Q: The target is a DUF3764 domain-containing protein from a Gammaproteobacteria bacterium, and the binder is an antibody Fv.

Target: MTKVIVRVEVEDVEHWKRGFVTHAELFLKQAVTLVYWGVGEENKLAACFETTDIDAFMEVMASPDTAEAMADDGIIEESVEVYVADTIFDPNS

Starting design: VH: QVQLVQSGAEVKKPGSSVKVSCKASGGTFTADYMHWVRQAPGQGLEWIGRIDRKKGKANYNQKFKGRATITADKSTSTAYMELSSLRSEDTAVYYCARRAGYFTQALQYWGQGTLVTVSS VL: QIQLTQSPSSLSASVGDRVTITCSASSSSSNLYWYQQKPGKAPKAWIYYVSFLQSGVPSRFSGSGSGTDYTLTISSLQPEDFATYYCQQKGSNSRTFGGGTKVEIK

Co-folded model of the target and the binder:
């Protein structure tokens, strides 16, 4: 089980939300078992994915199909940041 | 398949300017950033800046602010990098480069490079 | 401002050797990449997000790191691996390359 945090900026949050819900097929290929996200200031978003196959996740994320989906969702290209969490630390445990 | 074709080598005198072009072809994306990177002989890679070719906005390495100007022409799919007030240390191969997609932020496509020689 | 220090600046190795190259960053980020460059050629993207191989990169290459220290390792050096390797870290509006590590035949 690997967690992947993806931060992006988008042109329009509501447009992004409508596009994001159409990507279930990509998430299946990415072996995603959980996703949730939050919206911050200045059209910044963070999504947390849980995947059982990190190599498949990263391969699909790098694919042309995913690039097209991200472009359709209005993601600003140079804003994408990815953090792969192999070790999870809970500060309250 | 994305291809980046750059203008030919140039020889310049100190104090002059150079403008290098990079024509992009192929690919499936309508919005794109183009990056410029240089490499002096026997030295490492140095990022100059980038342009959002769709919006026309450029960002620069602070070292080159005031001397470098990066522009784009959407109608010809061509980006330009102009460097002014040339000095001998500006002798380098200048590359244009871009990402393959949104997720992988590595620069995956590179032009063939343009040698700019600054000598008196 | 991100600062990257690569070491060594050069090394000599034989075919079959295990080679390790290091890159130390002034700040921690998974936005760290590796490039391979051969003489007279443009760099090629090699490893993305610390440890993921670009398509077509042989499995003898690996990347690792945590905090501010990152490594590229070649488990058994091949003739085609003699090249200069650069790390790069991406910030929001900037990109910084390391100084490079030249891997030479010896």
């Amino acid at each position: 089980m690997t967690k992947v945090i993806v931060r992006v900026e988008v042109e329009d949050v509501e447009h992004w939300k409508r596009g994001f819900v159409t990507h279930a097929e990509l998430f299946l290929k990415q072996a995603v078992t959980l996703v949730y996200w939050g919206v911050g200031e200045e059209n910044k978003l963070a999504a947390c994915f849980e995947t059982t196959d990190i190599d498949a996740f990263m391969e699909v994320m790098a694919s042309p199909d995913t690039a097209e989906a991200m472009a359709d969702d209005g993601i600003i290209e140079e804003s994408v940041e990815v953090y792969v969490a192999d070790t999870i630390f809970d500060p309250n445990s | 398949q994305v291809q980046l074709v750059q203008s030919g080598a140039e020889v310049k005198k100190p104090g002059s300017s150079v403008k290098v072009s990079c024509k992009a072809s192929g690919g499936t994306f309508t919005a794109d950033y183009m990056h410029w990177v240089r490499q002096a002989p026997g030295q490492g890679l140095e990022w100059i800046g980038r342009i959002d070719r769709k919006k026309g906005k450029a960002n620069y390495n602070q070292k080159f602010k005031g001397r470098a100007t990066i522009t784009a022409d959407k109608s010809t799919s061509t980006a330009y990098m102009e460097l002014s007030s040339l000095r001998s240390e500006d002798t380098a191969v200048y590359y244009c480069a871009r990402r393959a997609g949104y997720f992988t932020q590595a620069l995956q496509y590179w032009g063939q490079g343009t040698l700019v020689t600054v000598s008196s | 401002q991100i600062q990257l220090t690569q070491s060594p600046s050069s090394l000599s190795a034989s075919v079959g050797d295990r080679v390790t190259i290091t890159c130390s960053a002034s700040s921690s980020s998974s936005n760290l990449y590796w490039y391979q460059q051969k003489p007279g050629k443009a760099p090629k993207a090699w490893i993305y997000y610390v440890s993921f191989l670009q398509s077509g990169v042989p499995s003898r290459f690996s990347g690792s790191g945590s905090g501010t220290d990152y490594t590229l390792t070649i488990s058994s050096l091949q003739p085609e691996d003699f090249a200069t390797y650069y790390c790069q870290q991406k910030g929001s509006n900037s990109r910084t390359f390391g100084g490079g590590t030249k891997v030479e035949i010896k």

How does this design sit on the target?

A: All structures and binding effects here are computed predictions, not laboratory measurements. H: and L: mark the binder's heavy and light chains, each numbered sequentially, and target residues have no prefix.

The design surrounds two helical glutamates, E77 and E78. H:R99 forms salt bridges with both, while H:R50 and L:R95 pair with E78. In CDR-H3, H:Y102 rests against M70, A71, I75 and E77, and H:F103 against M58, M61, A62 and V82. The light chain meets the strand around V82.

Q: L:N31, in CDR-L1, only grazes V80, E81 and V82. Does L:N31Q push affinity up or down?

A: Up, by prediction, and this mutant becomes the working design. The glutamine lies against E81 and hydrogen-bonds to the V82 backbone, though L:Y49 loses contact with M58. The extra methylene probably brings the amide within reach of the strand.

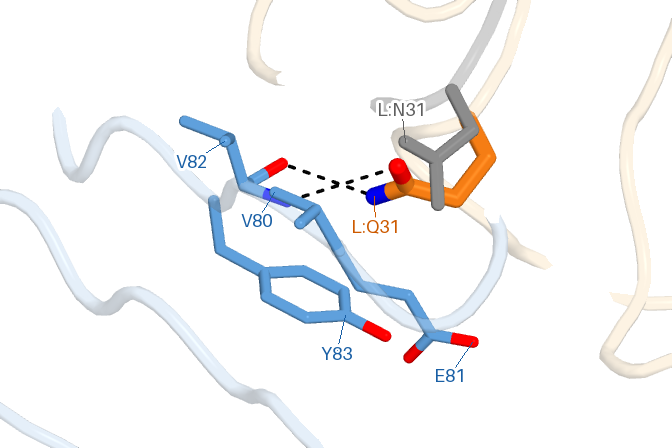
L:N31Q beside V80, E81, V82 and Y83, with the old side chain gray, the new one orange and target residues blue. The close-ups each come from a single predicted structure, whose polar contacts are dashed; the text goes by what most predictions agree on, which may be fewer bonds.

Q: L:F52, in CDR-L2, covers I54, M58 and V84. Does L:F52Y bring stronger binding?

A: No, predicted binding weakens, so phenylalanine stays. Tyrosine keeps M58 and V84 but loses I54. Its hydroxyl may be a poor match for this hydrophobic patch.

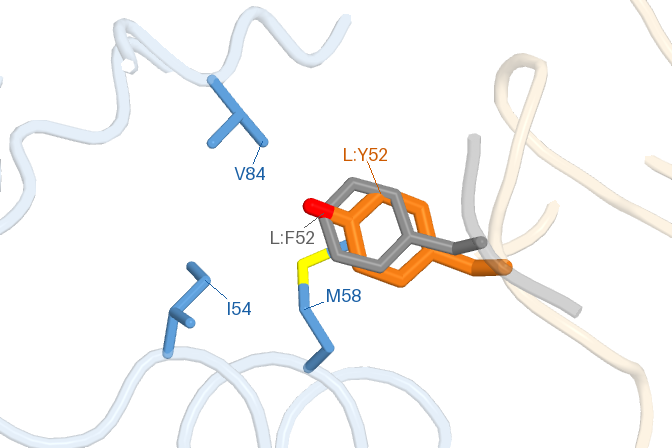
L:F52Y with target residues I54, M58 and V84.

Q: H:Y102 now touches A67, M70, A71, I75 and E77. Does binding get worse or better with H:Y102W?

A: Most likely neither, as modelled, and tyrosine remains. Tryptophan hydrogen-bonds to the M61 backbone and contacts M61, T66, A67, M70, E77 and V80. It leaves A71 and I75, however, and H:D32 and H:Y33 give up contacts with E77, so gains and losses may cancel.

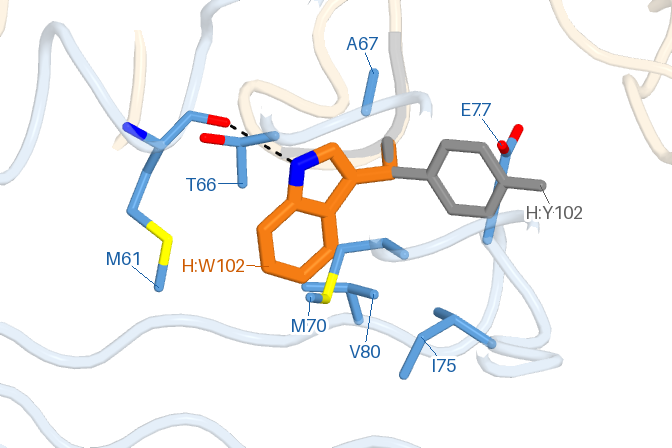
H:Y102W among M61, T66, A67, M70, I75, E77 and V80.

Q: H:R99, in CDR-H3, leans on E77 and pairs with both glutamates. Would H:R99Y count as affinity-maturing?

A: No, computed affinity stays flat, and the substitution is dropped. Tyrosine lies against both glutamates and hydrogen-bonds to E78, while L:R95 loses its salt bridge and L:K90 its packing there. The ring's contacts perhaps just offset the lost charge pairs.

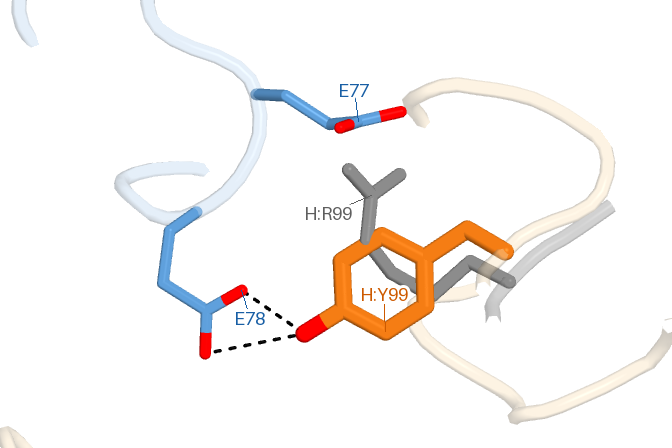
H:R99Y next to E77 and E78.

Q: H:Y33, in CDR-H1, touches both glutamates, and its backbone hydrogen-bonds to E77. Is H:Y33N an upgrade or a downgrade?

A: A sideways move in the predictions, so it is not kept. Asparagine makes its own hydrogen bond to E77, while the ring's packing and the backbone bond from H:D32 disappear. The ring seems replaceable.

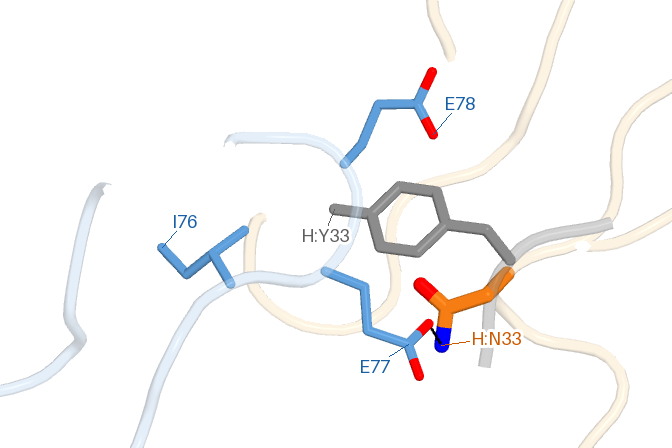
H:Y33N with I76, E77 and E78.

Q: L:Q31 lies against E81 and bonds to the V82 backbone. Which way does L:Q31Y move affinity?

A: Sharply down, by prediction, so glutamine stays. The mutant has no reliably modelled placement, leaving no contacts to interpret. Possibly a site that suits a slender, flexible amide cannot fit a rigid ring.

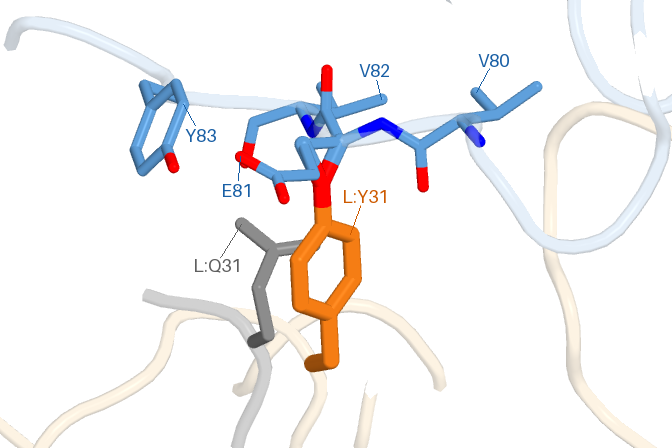
L:Q31Y alongside V80, E81, V82 and Y83.

Q: H:A31, in CDR-H1, just brushes E77. Does H:A31G bind more strongly than the working design?

A: Yes, stronger binding is predicted, and it joins L:N31Q in the working design. Glycine also just brushes E77, so contacts do not explain the gain. Its backbone freedom might help the loop settle.

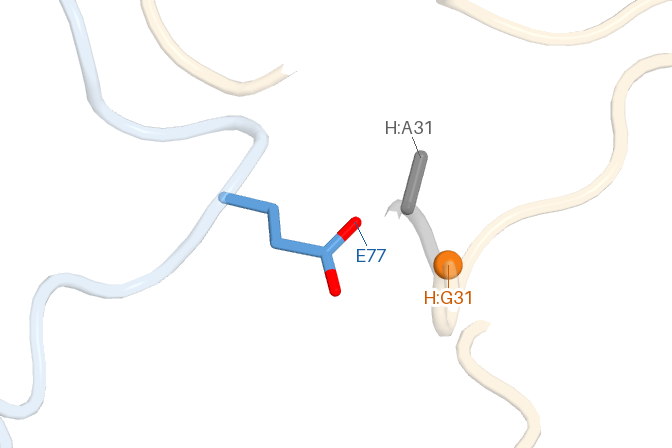
H:A31G near target residue E77.

Q: L:L32, in CDR-L1, makes no lasting contact with the target. Is binding better or worse with L:L32F?

A: Neither is expected, and leucine stays. Phenylalanine makes no lasting contact either, which may be why it matters so little.

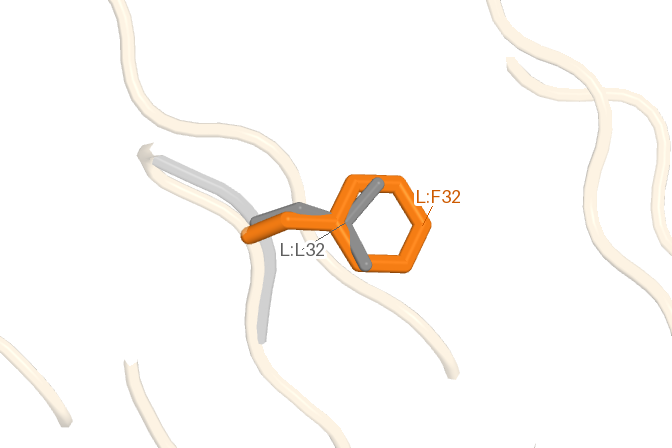
L:L32F, with no target residue near enough to draw.

Q: L:Y48, a framework residue, skims M58 and A62. Would L:Y48R mature affinity?

A: No, it severely erodes predicted affinity and is set aside. No dependable binding arrangement emerges. A charge may be unwelcome beside these nonpolar residues, or the tyrosine may support the neighbouring binder loops.

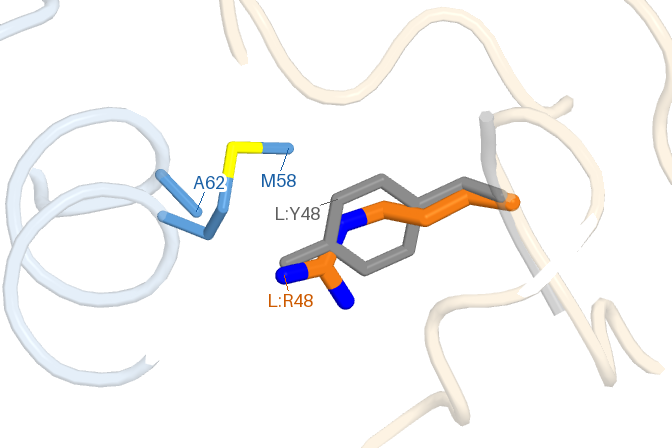
L:Y48R beside M58 and A62.

Q: H:Q105, in CDR-H3, hydrogen-bonds to the E77 backbone and rests on V80. Is H:Q105Y a step up or down?

A: A large step down in computed binding, so glutamine is retained. How the mutant would dock is uncertain. Tyrosine probably cannot reproduce the amide's backbone bond and may crowd the site.

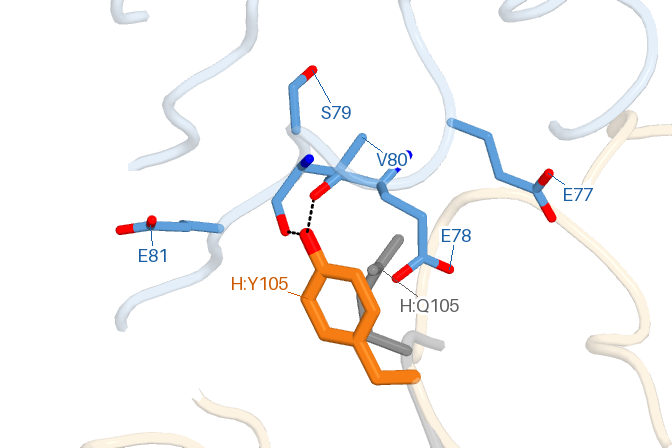
H:Q105Y with the target stretch from E77 to E81.

Q: H:R99 currently touches and forms salt bridges with both E77 and E78. Does H:R99L raise or lower affinity?

A: It raises predicted affinity and enters the working design. Leucine simply sits against E77. Around it, the H:Y33 backbone bonds to E77, L:K90 bonds to the V80 backbone, H:T104 meets A62, and the negative charge of H:D32 is no longer close to E77.

Since tyrosine is also tolerated, a positive charge seems unnecessary here. The smaller leucine may let its neighbours fit better, and unlike tyrosine it preserves the L:R95 salt bridge.

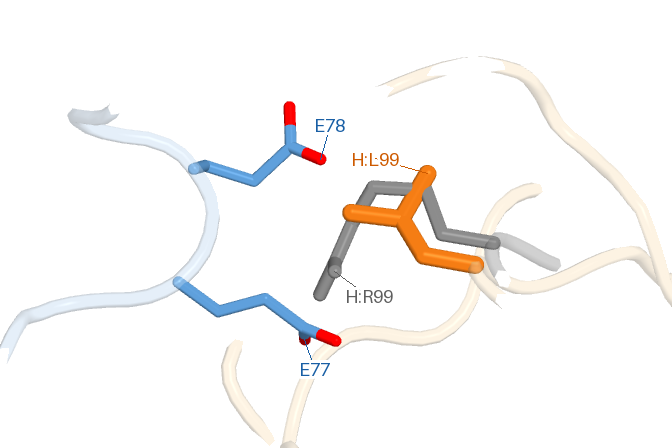
H:R99L beside E77 and E78.

Q: H:D32, in CDR-H1, hydrogen-bonds to E77 through its own backbone. Does H:D32N strengthen binding?

A: No, modelled binding matches the working design, which stays as it is. Asparagine makes the same backbone bond. With the aspartate's charge already clear of E77, there is probably little repulsion left to relieve.

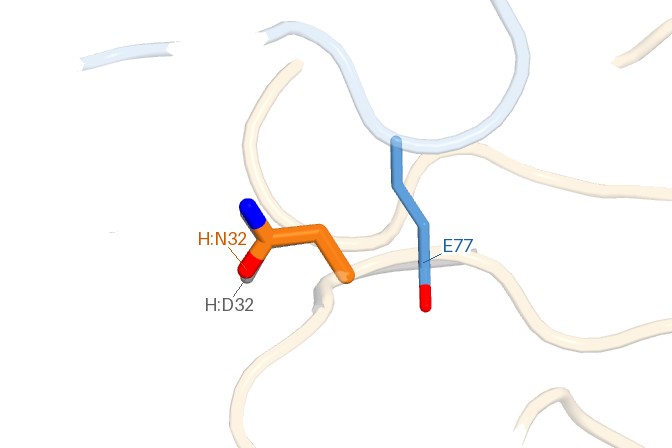
H:D32N next to E77.

Q: L:L32 still has no stable contact with the target. With H:R99L in place, does L:L32F make binding worse or better?

A: Most likely neither, the predictions say, and it is left out. The ring still finds no steady partner on the target, and L:K90 loses its bond to V80 at no apparent cost.

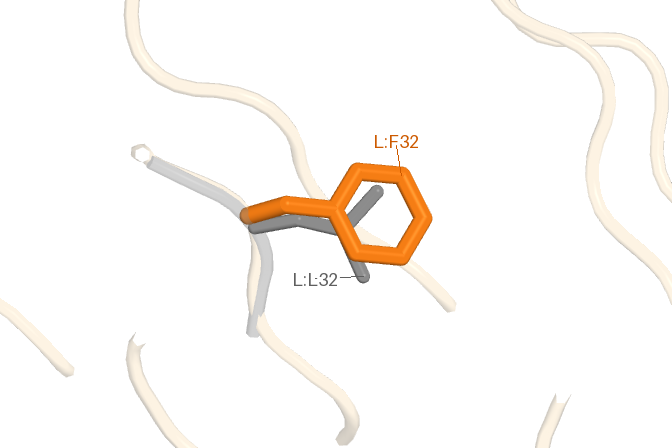
L:L32F, with no target residue within drawing distance.

Q: H:F29, in CDR-H1, has no consistent target contact at this point. Is H:F29L an affinity-maturing substitution?

A: No, expected affinity is level, and phenylalanine stays. Leucine does not engage the target either. Its neighbour H:T30 picks up A71, apparently too small a gain to matter.

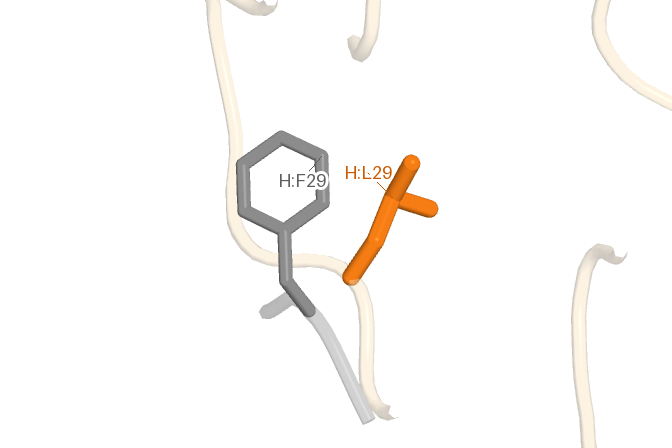
H:F29L, with no target residue close enough to show.

Q: L:R95, in CDR-L3, forms a salt bridge with E78. Is L:R95Q an upgrade or a downgrade?

A: A predicted downgrade, so arginine stays. Glutamine hardly reaches E78. L:K90 takes up a salt bridge with E78 but loses its packing there and its bonds to the E78 and V80 backbones, while L:S30 gains contact with Y83. The lysine seems to cover for the arginine at the expense of its own contacts.

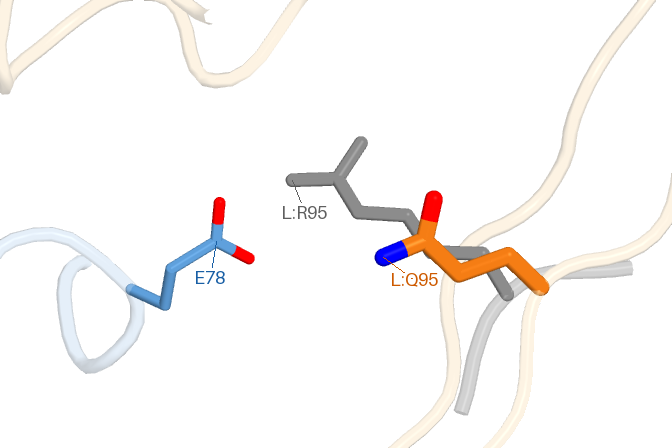
L:R95Q near target residue E78.

Q: H:D32 still has its backbone bond to E77. Does H:D32P send affinity up or down?

A: In neither direction, as computed, and aspartate remains. Proline lacks the backbone NH for that bond but nestles against E77, and H:F29 gains contact with A67 and E68. The added packing may compensate.

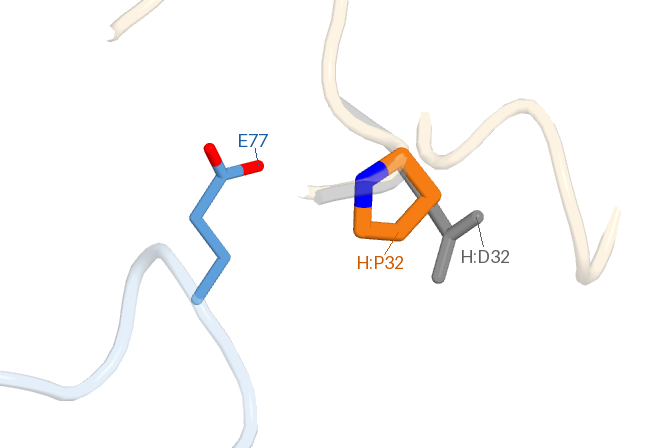
H:D32P alongside E77.

Q: H:Y102 lies against M70, A71, I75 and E77. Does H:Y102F give stronger binding?

A: No, predicted binding is about the same, so tyrosine is kept. Phenylalanine holds those contacts and adds I76. Together with the tryptophan mutant, this suggests that various aromatic rings serve and the hydroxyl is dispensable.

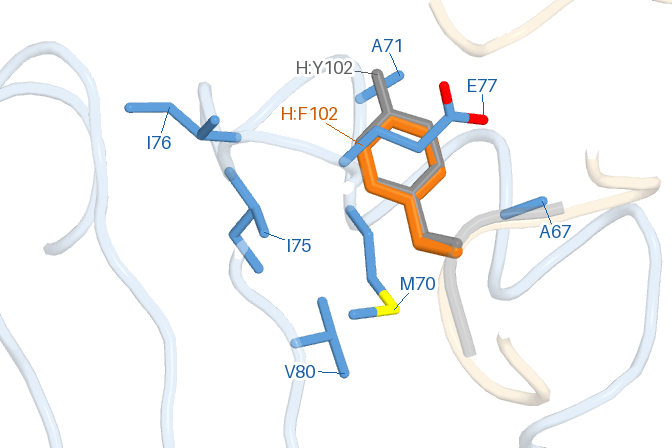
H:Y102F among A67, M70, A71, I75, I76, E77 and V80.

Q: Which design ranks best overall?

A: The one carrying L:N31Q + H:A31G + H:R99L. It is predicted to bind far better than the start, with a confidently modelled interface.

Final design: VH: QVQLVQSGAEVKKPGSSVKVSCKASGGTFTGDYMHWVRQAPGQGLEWIGRIDRKKGKANYNQKFKGRATITADKSTSTAYMELSSLRSEDTAVYYCARLAGYFTQALQYWGQGTLVTVSS VL: QIQLTQSPSSLSASVGDRVTITCSASSSSSQLYWYQQKPGKAPKAWIYYVSFLQSGVPSRFSGSGSGTDYTLTISSLQPEDFATYYCQQKGSNSRTFGGGTKVEIK

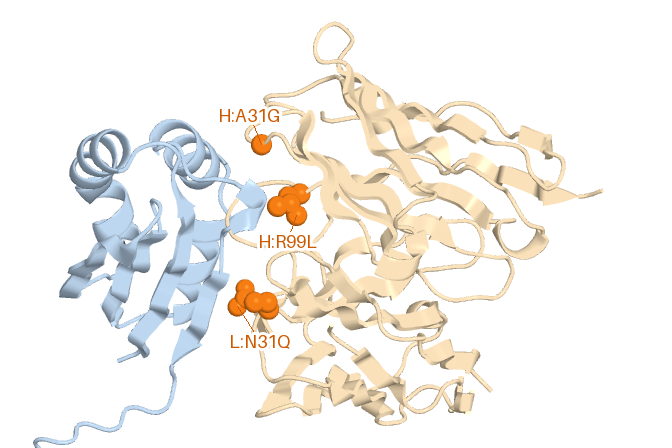
The whole final complex, with the target pale blue, the binder pale orange and the side chains that differ from the start as orange spheres.

Q: What does this target want from a binder?

A: The predictions favor positive and polar partners around E78: L:R95, along with H:R50, H:H35 and L:K90, which are judged on contacts alone. Beside E77 they favor backbone hydrogen bonds from CDR-H1, the small H:G31 and the uncharged H:L99, so not every possible salt bridge is worth making. They also favor glutamines that reach the target's backbone, L:Q31 at V82 and H:Q105 at E77.

The hydrophobic surfaces suit aromatic rings: L:F52 over I54, M58 and V84, H:F103 over M58, M61 and V82, and tyrosine, phenylalanine or tryptophan at H:102 near M70.

The largest predicted losses come from replacing L:Q31 or H:Q105 with tyrosine, or L:Y48 with arginine. Adding a hydroxyl to L:F52 and swapping L:R95 for glutamine are also best avoided.